# Mutating a nanobody against a DUF302 protein

A glycine, the one residue without a side chain, sits among leucines and charged residues in a helix of the target, a DUF302 domain-containing protein from unclassified Thermoplasmatales. Every structure and binding outcome here is predicted, not measured.

Target: MPDGLYYREFASPFEKVLEDVKSKLVDSGFTVFAVIDHRKAAASVGMDMFPATVIIFGNPAGGTNLMKESPTMAIDMPSRILVLGNGATKVFFNKMEYVKERHSPGEKSEIGSKFDLKVIGLLESLA

Starting nanobody: DVQLVESGGGLVQPGGSLRLSCAYSGSSSSVIEMDWYRQAPGKERELVAGIMRLRSIGADSTNYADSVKGRFTISRDSAKNTVYLQMNSLKPEDTAVYYCNAYVYRRGEVYEYWGQGTQVTVSS

Computed backbone of the complex, before any changes:
């Protein structure tokens, strides 16, 4: 398991998990900025791929404060969740404290830690 | 209506061991992390160890303060909402009130709860 990833496996089909994650993010007050469908992109060039969708999301107020602390963090923001259908459906979350460590080694961020707790909590709350 | 109940504190000689317990009770909720903090007289409260409850197989995530790494172990009872802090090789510097803390995700928000604390005294 790569460093800095939250991970959870689901019994539900890929499409249900994807929709549940998107809905829960919006219901929890996050903005979904983009949804990147890698399978669809592969199909556009004639290639097969397992379902893999990245949800790009965040909270602009919190994100702005993190970028003011460490401006290079903008290259790794907003936050990302991966829903993966290679076998059982899996959800990965790229933890903000890990991203922060890349840009400001040894510095903890209360904003990043609280963000991670909220995202992990909502992902753990899914059926 | 959420309660955290610490137990297991006491008096112990340097080099000794204690095991602290923290039980989460209250209404049905989703606990995402439980931590142990400590506060010595005249000092600020500091994180000792934390454990994050994850549904992923084998994926409890733990962290430790540098001062306790290798001596303390945080663990979780998979059948209960209970965490333990096994404290080995205790030193006088470990003397403090130890607090259990929980982060609970509920209705789109994270709530923080604290126990009342349990005294640990390491003295020859």
């Amino acid at each position: 398991m790569p460093d800095g990833l939250y991970y959870r496996e689901f019994a539900s089909p890929f499409e249900k998990v994807l929709e549940d994650v998107k809905s829960k993010l919006v219901d929890s007050g996050f903005t979904v900025f983009a949804v990147i469908d890698h399978r669809k992109a592969a199909a556009s060039v004639g290639m097969d791929m397992f379902p893999a969708t990245v949800i790009i999301f965040g909270n602009p107020a919190g994100g702005t404060n993190l970028m003011k602390e460490s401006p290079t963090m903008a290259i790794d923001m907003p936050s990302r969740i991966l829903v993966l259908g290679n076998g059982a459906t899996k959800v990965f979350f790229n933890k903000m404290e890990y991203v922060k460590e890349r840009h400001s080694p040894g510095e903890k961020s209360e904003i990043g830690s609280k963000f991670d707790l909220k995202v992990i909590g909502l992902l753990e709350s899914l059926a | 209506d959420v309660q955290l109940v610490e137990s297991g504190g006491g008096l112990v000689q340097p080099g000794g061991s204690l095991r602290l317990s923290c039980a989460y009770s209250g209404s049905s909720s989703s606990v995402i992390e439980m931590d142990w903090y400590r506060q010595a007289p005249g000092k600020e409260r500091e994180l000792v160890a934390g454990i994050m409850r994850l549904r992923s197989i084998g994926a409890d995530s733990t962290n430790y303060a540098d001062s306790v790494k290798g001596r303390f172990t945080i663990s979780r009872d998979s059948a209960k909402n209970t965490v333990y802090l096994q404290m080995n090789s205790l030193k006088p510097e470990d003397t403090a009130v130890y607090y259990c803390n929980a982060y609970v995700y509920r209705r789109g928000e994270v709530y923080e709860y604290w126990g009342q604390g349990t005294q640990v005294t390491v003295s020859s």

Numbering runs sequentially along each chain. All mutations are in the binder, and each variant is built on the incumbent, the best design so far.

## L54→R + R55→Y

The starting design has no reliable pose, so these CDR2 residues have no known partners. How does the variant compare? It is predicted to bind worse and is dropped. It also lacks a reliable pose, leaving the cause unknown.

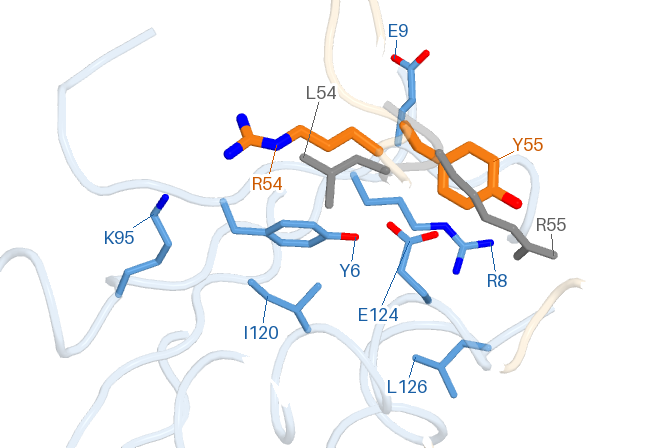
L54→R and R55→Y, with old side chains gray and new ones orange, near target Y6, R8 and E124 in blue. Only one of the repeated predictions is pictured each time, with dashes for its possible hydrogen bonds; only those that persist from model to model count as bonds in the text.

## G108→N

G108, in CDR3, likewise has no known contacts. Is binding gained or reduced with asparagine? Predicted binding is gained, making this the incumbent. A pose emerges in which N108 hydrogen-bonds to target K24 and the D27 backbone and rests against D27 and S28. Its amide probably anchors the loop.

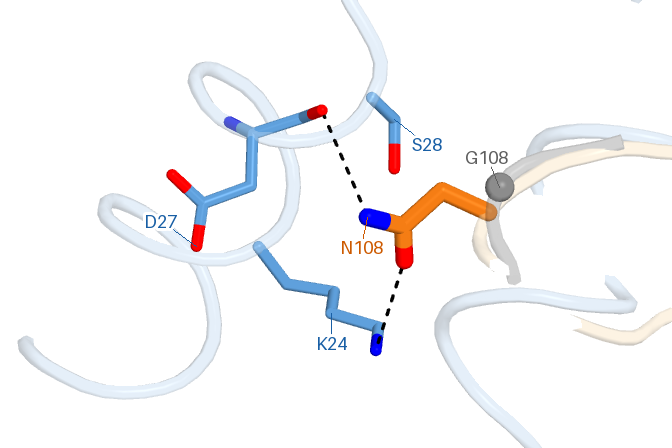
G108→N near target K24, D27 and S28.

## I32→W + E109→T + V110→A

I32, in CDR1, touches target L117 and G121. In CDR3, E109 forms a salt bridge with target K118, and V110 meets L117 and K118. Would this variant be preferred? No, the incumbent is predicted to bind far better. The pose becomes uncertain; crowding, lost charge pairing and reduced packing could each contribute.

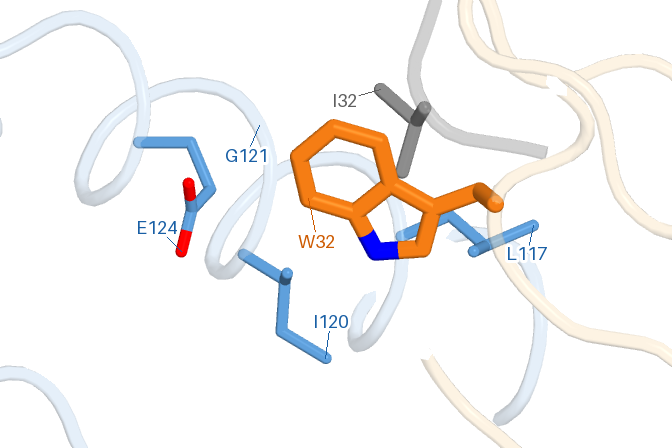
I32→W near target L117, I120 and G121.

## I57→Q

I57, in CDR2, has no consistent partner. Does glutamine strengthen binding? No, predicted binding stays about the same, and the incumbent remains. Q57 only grazes target Y7, apparently too lightly to matter.

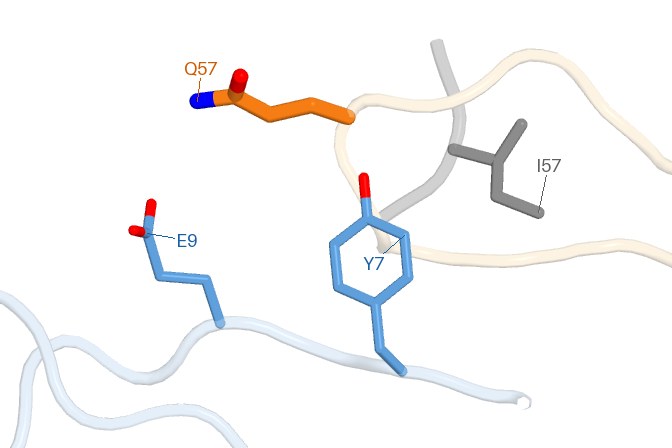
I57→Q near target Y7 and E9.

## L54→R + S56→R

L54 rests on target E124, while S56 touches target Y7 and R8 and hydrogen-bonds to the E9 backbone. How do two arginines compare? The variant is predicted to bind worse, has no dependable pose and is discarded. Long, positive side chains may fit poorly near target R8.

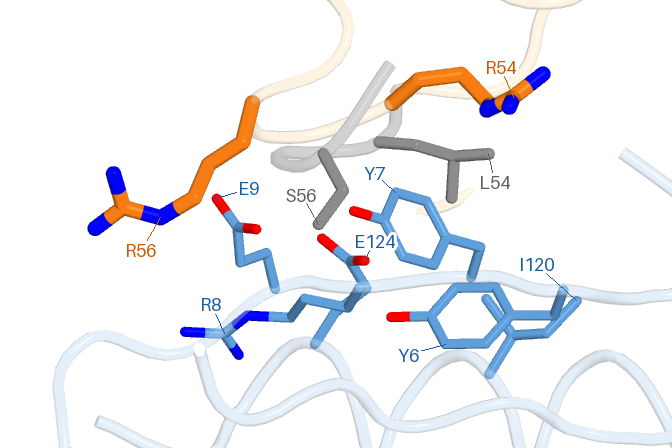
L54→R and S56→R, overlaid on the earlier pose, near target Y7, R8 and E124.

## I32→P + N108→S

I32 contacts target L117 and G121, and N108 holds target K24, D27 and S28. Is binding gained or reduced? It is greatly reduced in the prediction, and the incumbent stays. No clear pose survives: proline may distort CDR1, and serine may fall short of asparagine's partners.

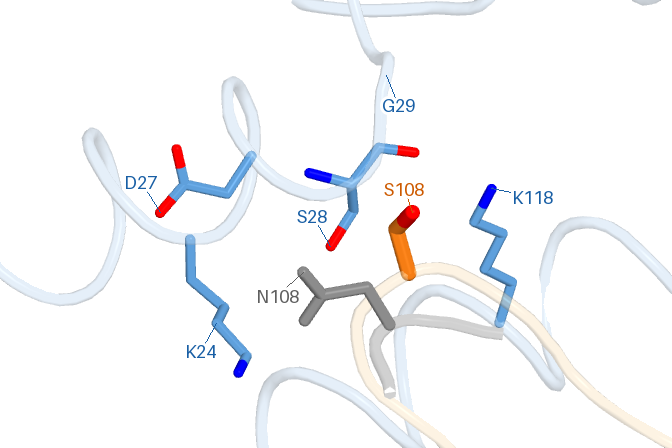
N108→S, overlaid on the earlier pose, near target K24, D27 and S28.

## M52→L + I57→Q + Y105→F

M52, in CDR2, touches target I120, and I57 has no steady partner. Y105, in CDR3, covers target K24, G121, L122 and S125. Would this variant be preferred? Yes, it is predicted to bind better, and all three mutations carry forward.

L52 brushes target L117 and I120, Q57 hydrogen-bonds to the target's Y7 backbone, and F105 keeps G121 and L122, where the glycine plausibly leaves room for a ring. Elsewhere, binder I32 shifts to target I120, binder S56 gains a backbone hydrogen bond to target E124, and binder R55 no longer sits near the like-charged target R8. No single mutation can take credit, and I57→Q alone makes little difference.

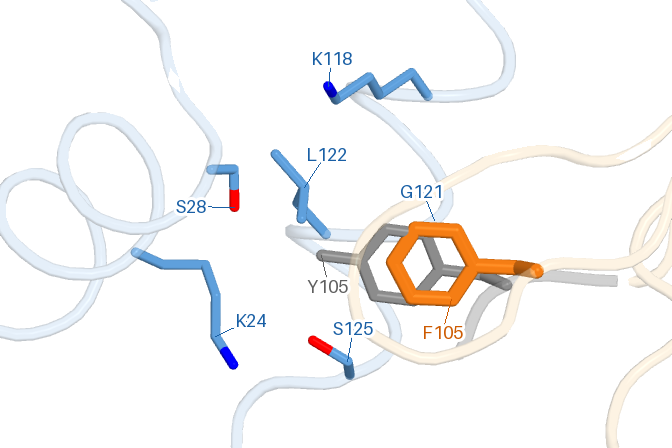
Y105→F near target K24, G121, L122 and S125.

## I32→K + Q57→A + N108→D

I32 now touches target I120, Q57 bonds to the target's Y7 backbone, and N108 bonds to target S28 and touches L122. Do these mutations strengthen binding? No, predicted binding gets much weaker, and they are dropped. The pose is unresolved, perhaps because charges land beside nonpolar residues and alanine cannot supply glutamine's hydrogen bond.

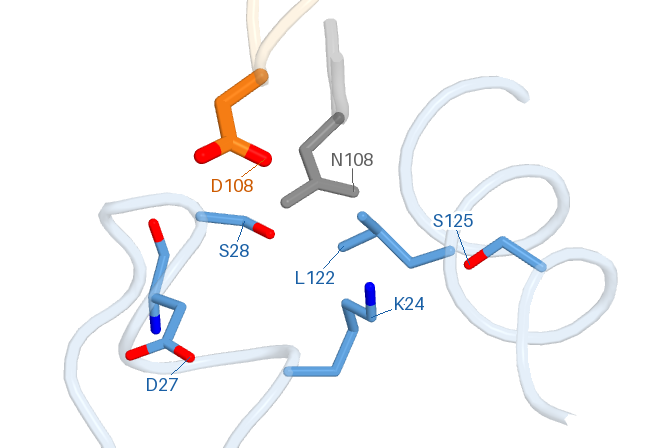
N108→D, overlaid on the earlier pose, near target D27, S28 and L122.

## L52→V + L54→G + S56→R

L52 skims target L117 and I120, L54 lies against target Y6, and S56 touches target R8 and hydrogen-bonds to E124. How does this variant compare? It is predicted to bind far worse and is set aside. It cannot be placed reliably; two smaller residues may lose packing, while arginine may disrupt serine's bonds.

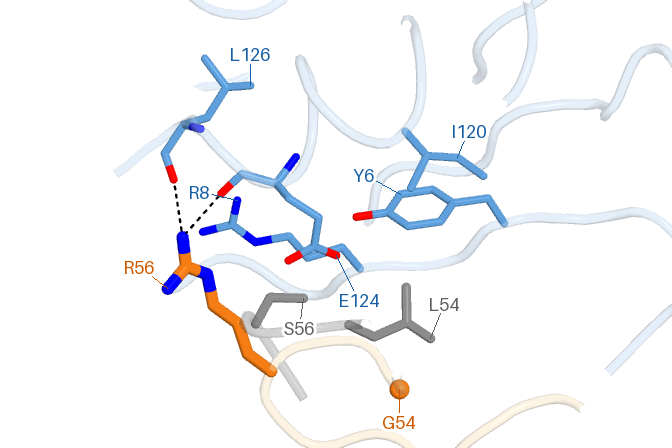
L54→G and S56→R near target Y6, R8 and E124.

## I32→N + V110→T

I32 meets target I120, and V110 meets target L117 and K118. Is binding gained or reduced with polar replacements? Predicted binding is sharply reduced, so the incumbent holds. No trustworthy pose remains. Since sizes change little, the helix probably favors nonpolar partners at one or both positions.

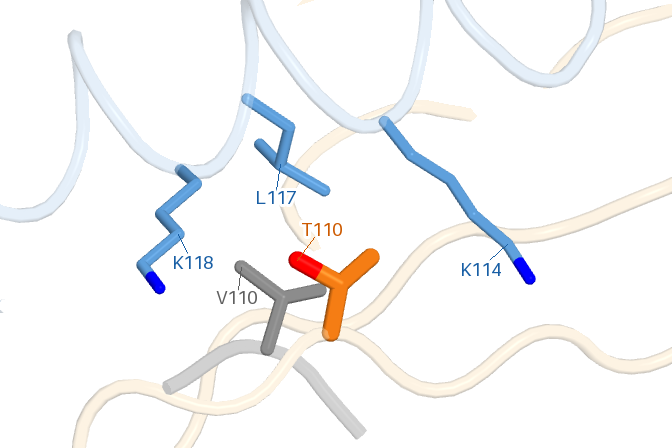
V110→T near target K114, L117 and K118.

## E109→D

E109 pairs with target K118. Would aspartate be preferred? No, the incumbent is predicted to bind better. D109 hardly reaches K118, and binder N108 loses its bond to target S28. The charge is unchanged, so the shorter reach is the likely cause.

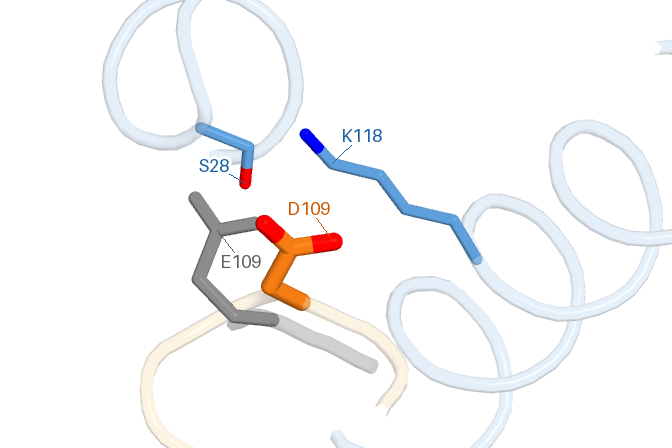
E109→D near target S28 and K118.

## I32→P + S56→E + Y103→H

I32 contacts target I120, S56 engages target R8 and E124, and Y103, in CDR3, leans on target L117. Does this combination strengthen binding? No, computed binding gets far weaker, and the incumbent stays. The pose is uncertain; loop strain, repulsion from E124 and poorer packing are all candidates.

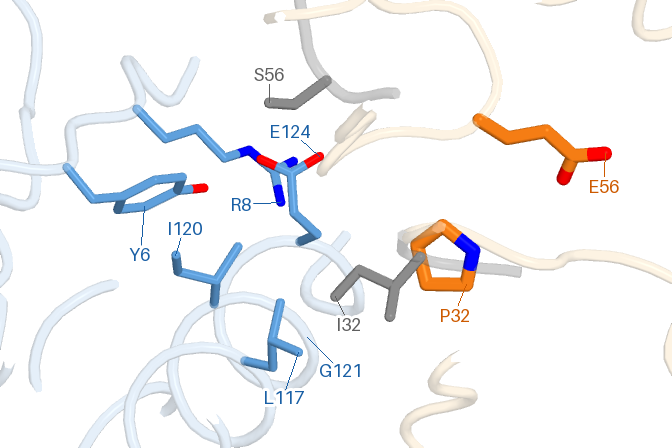
I32→P and S56→E, overlaid on the earlier pose, near target R8, I120 and E124.

## Y103→H + F105→I

Y103 covers target L117, and F105 covers target G121 and L122. How do their replacements compare? The variant is predicted to bind far worse and is dropped. It has no settled pose, suggesting that one or both of the original rings help seat CDR3 on the helix.

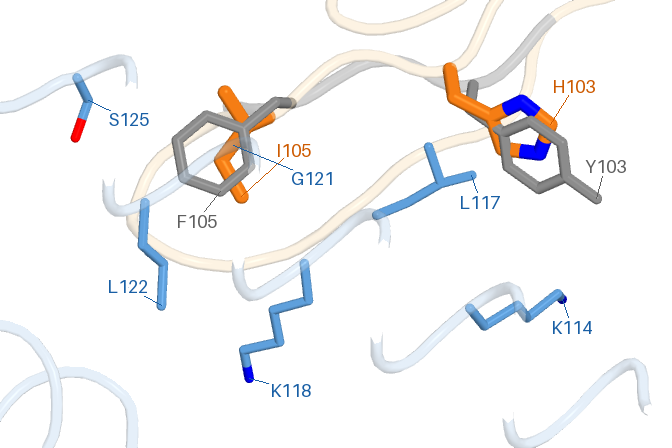
Y103→H and F105→I near target L117, G121 and L122.

## L54→T

L54 lies against target Y6. Is binding gained or reduced with threonine? It is reduced in the prediction, so leucine stays. T54 still touches Y6, but binder S56 and Q57 lose their hydrogen bonds to target E124 and Y7, and binder R55 approaches target R8. Leucine may hold its neighbors in position.

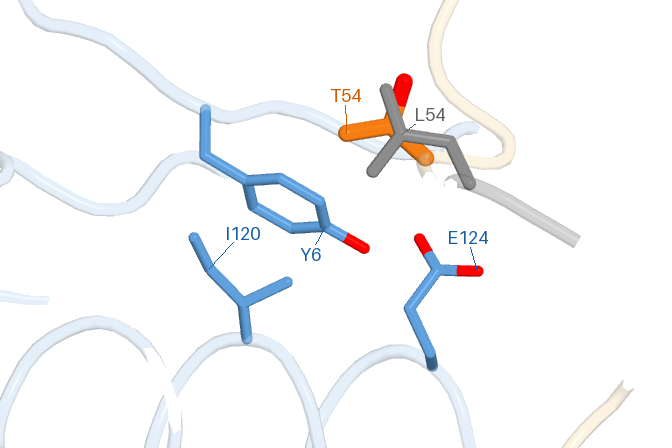
L54→T near target Y6, I120 and E124.

## V110→L + Y111→D

V110 touches target L117 and K118, while neighboring Y111 has no regular partner. Would this variant be preferred? Yes, it is predicted to bind better and becomes the incumbent.

L110 keeps both partners and adds target K114. Binder F105 gains target K118 and S125, although binder N108 loses target S28 and L122. Leucine's longer reach is a plausible cause, but D111, despite making no steady contact, may contribute.

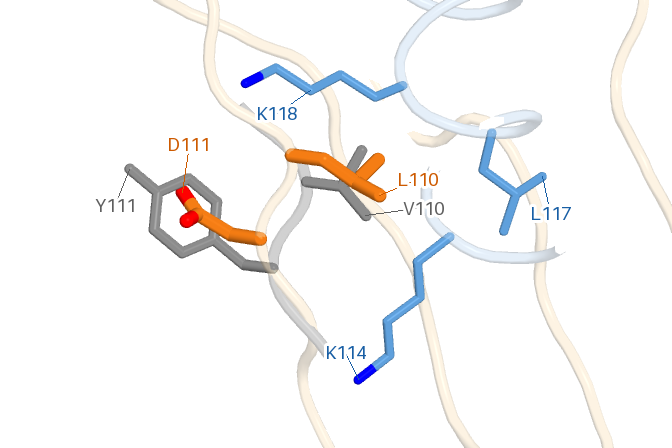
V110→L and Y111→D near target K114, L117 and K118.

## I32→L + R55→K

I32 now rests on target G121, and the R55 backbone hydrogen-bonds to target E124. Does this pair strengthen binding? No, predicted binding stays about the same, and the incumbent remains. L32 touches target L117 instead, and K55 keeps the backbone bond. Similar chemistry probably explains the tolerance.

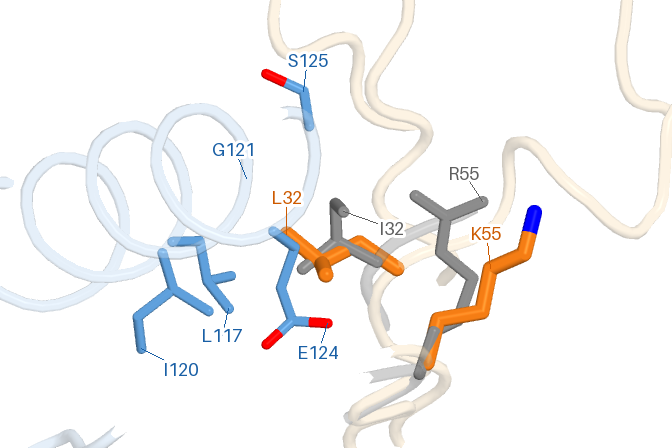
I32→L and R55→K near target L117, G121 and E124.

## The resulting design

The overall best carries M52→L + I57→Q + Y105→F + G108→N + V110→L + Y111→D. It is predicted to bind far better than the start, with moderate confidence in the modelled interface.

Final nanobody: DVQLVESGGGLVQPGGSLRLSCAYSGSSSSVIEMDWYRQAPGKERELVAGILRLRSQGADSTNYADSVKGRFTISRDSAKNTVYLQMNSLKPEDTAVYYCNAYVFRRNELDEYWGQGTQVTVSS

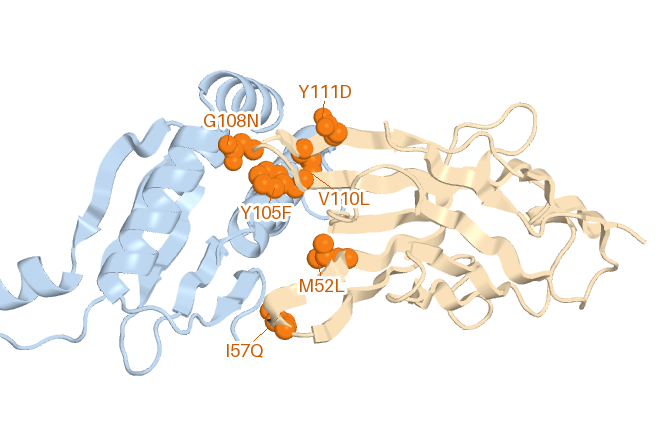
The final complex, with the target pale blue, the binder pale orange and the mutated side chains as orange spheres.

## What this target wants

The predictions favor nonpolar cover along the target helix from K114 to S125: aromatic rings at binder 103 and 105, leucine at 110, and isoleucine or leucine at 32. Polar contacts flank this patch, with binder N108 bonding to target K24 and binder E112 pairing with target K114. Glutamate is favored over aspartate at binder 109, although its salt bridge is not among the final contacts.

In CDR2, the predictions favor L54 against target Y6, a small S56 bonding to target E124, and Q57 reaching the target's Y7 backbone. They disfavor threonine at binder 54. On the evidence of combined mutations only, they also disfavor charge at 56, proline, tryptophan or polar residues at 32, and replacing both CDR3 rings with smaller side chains.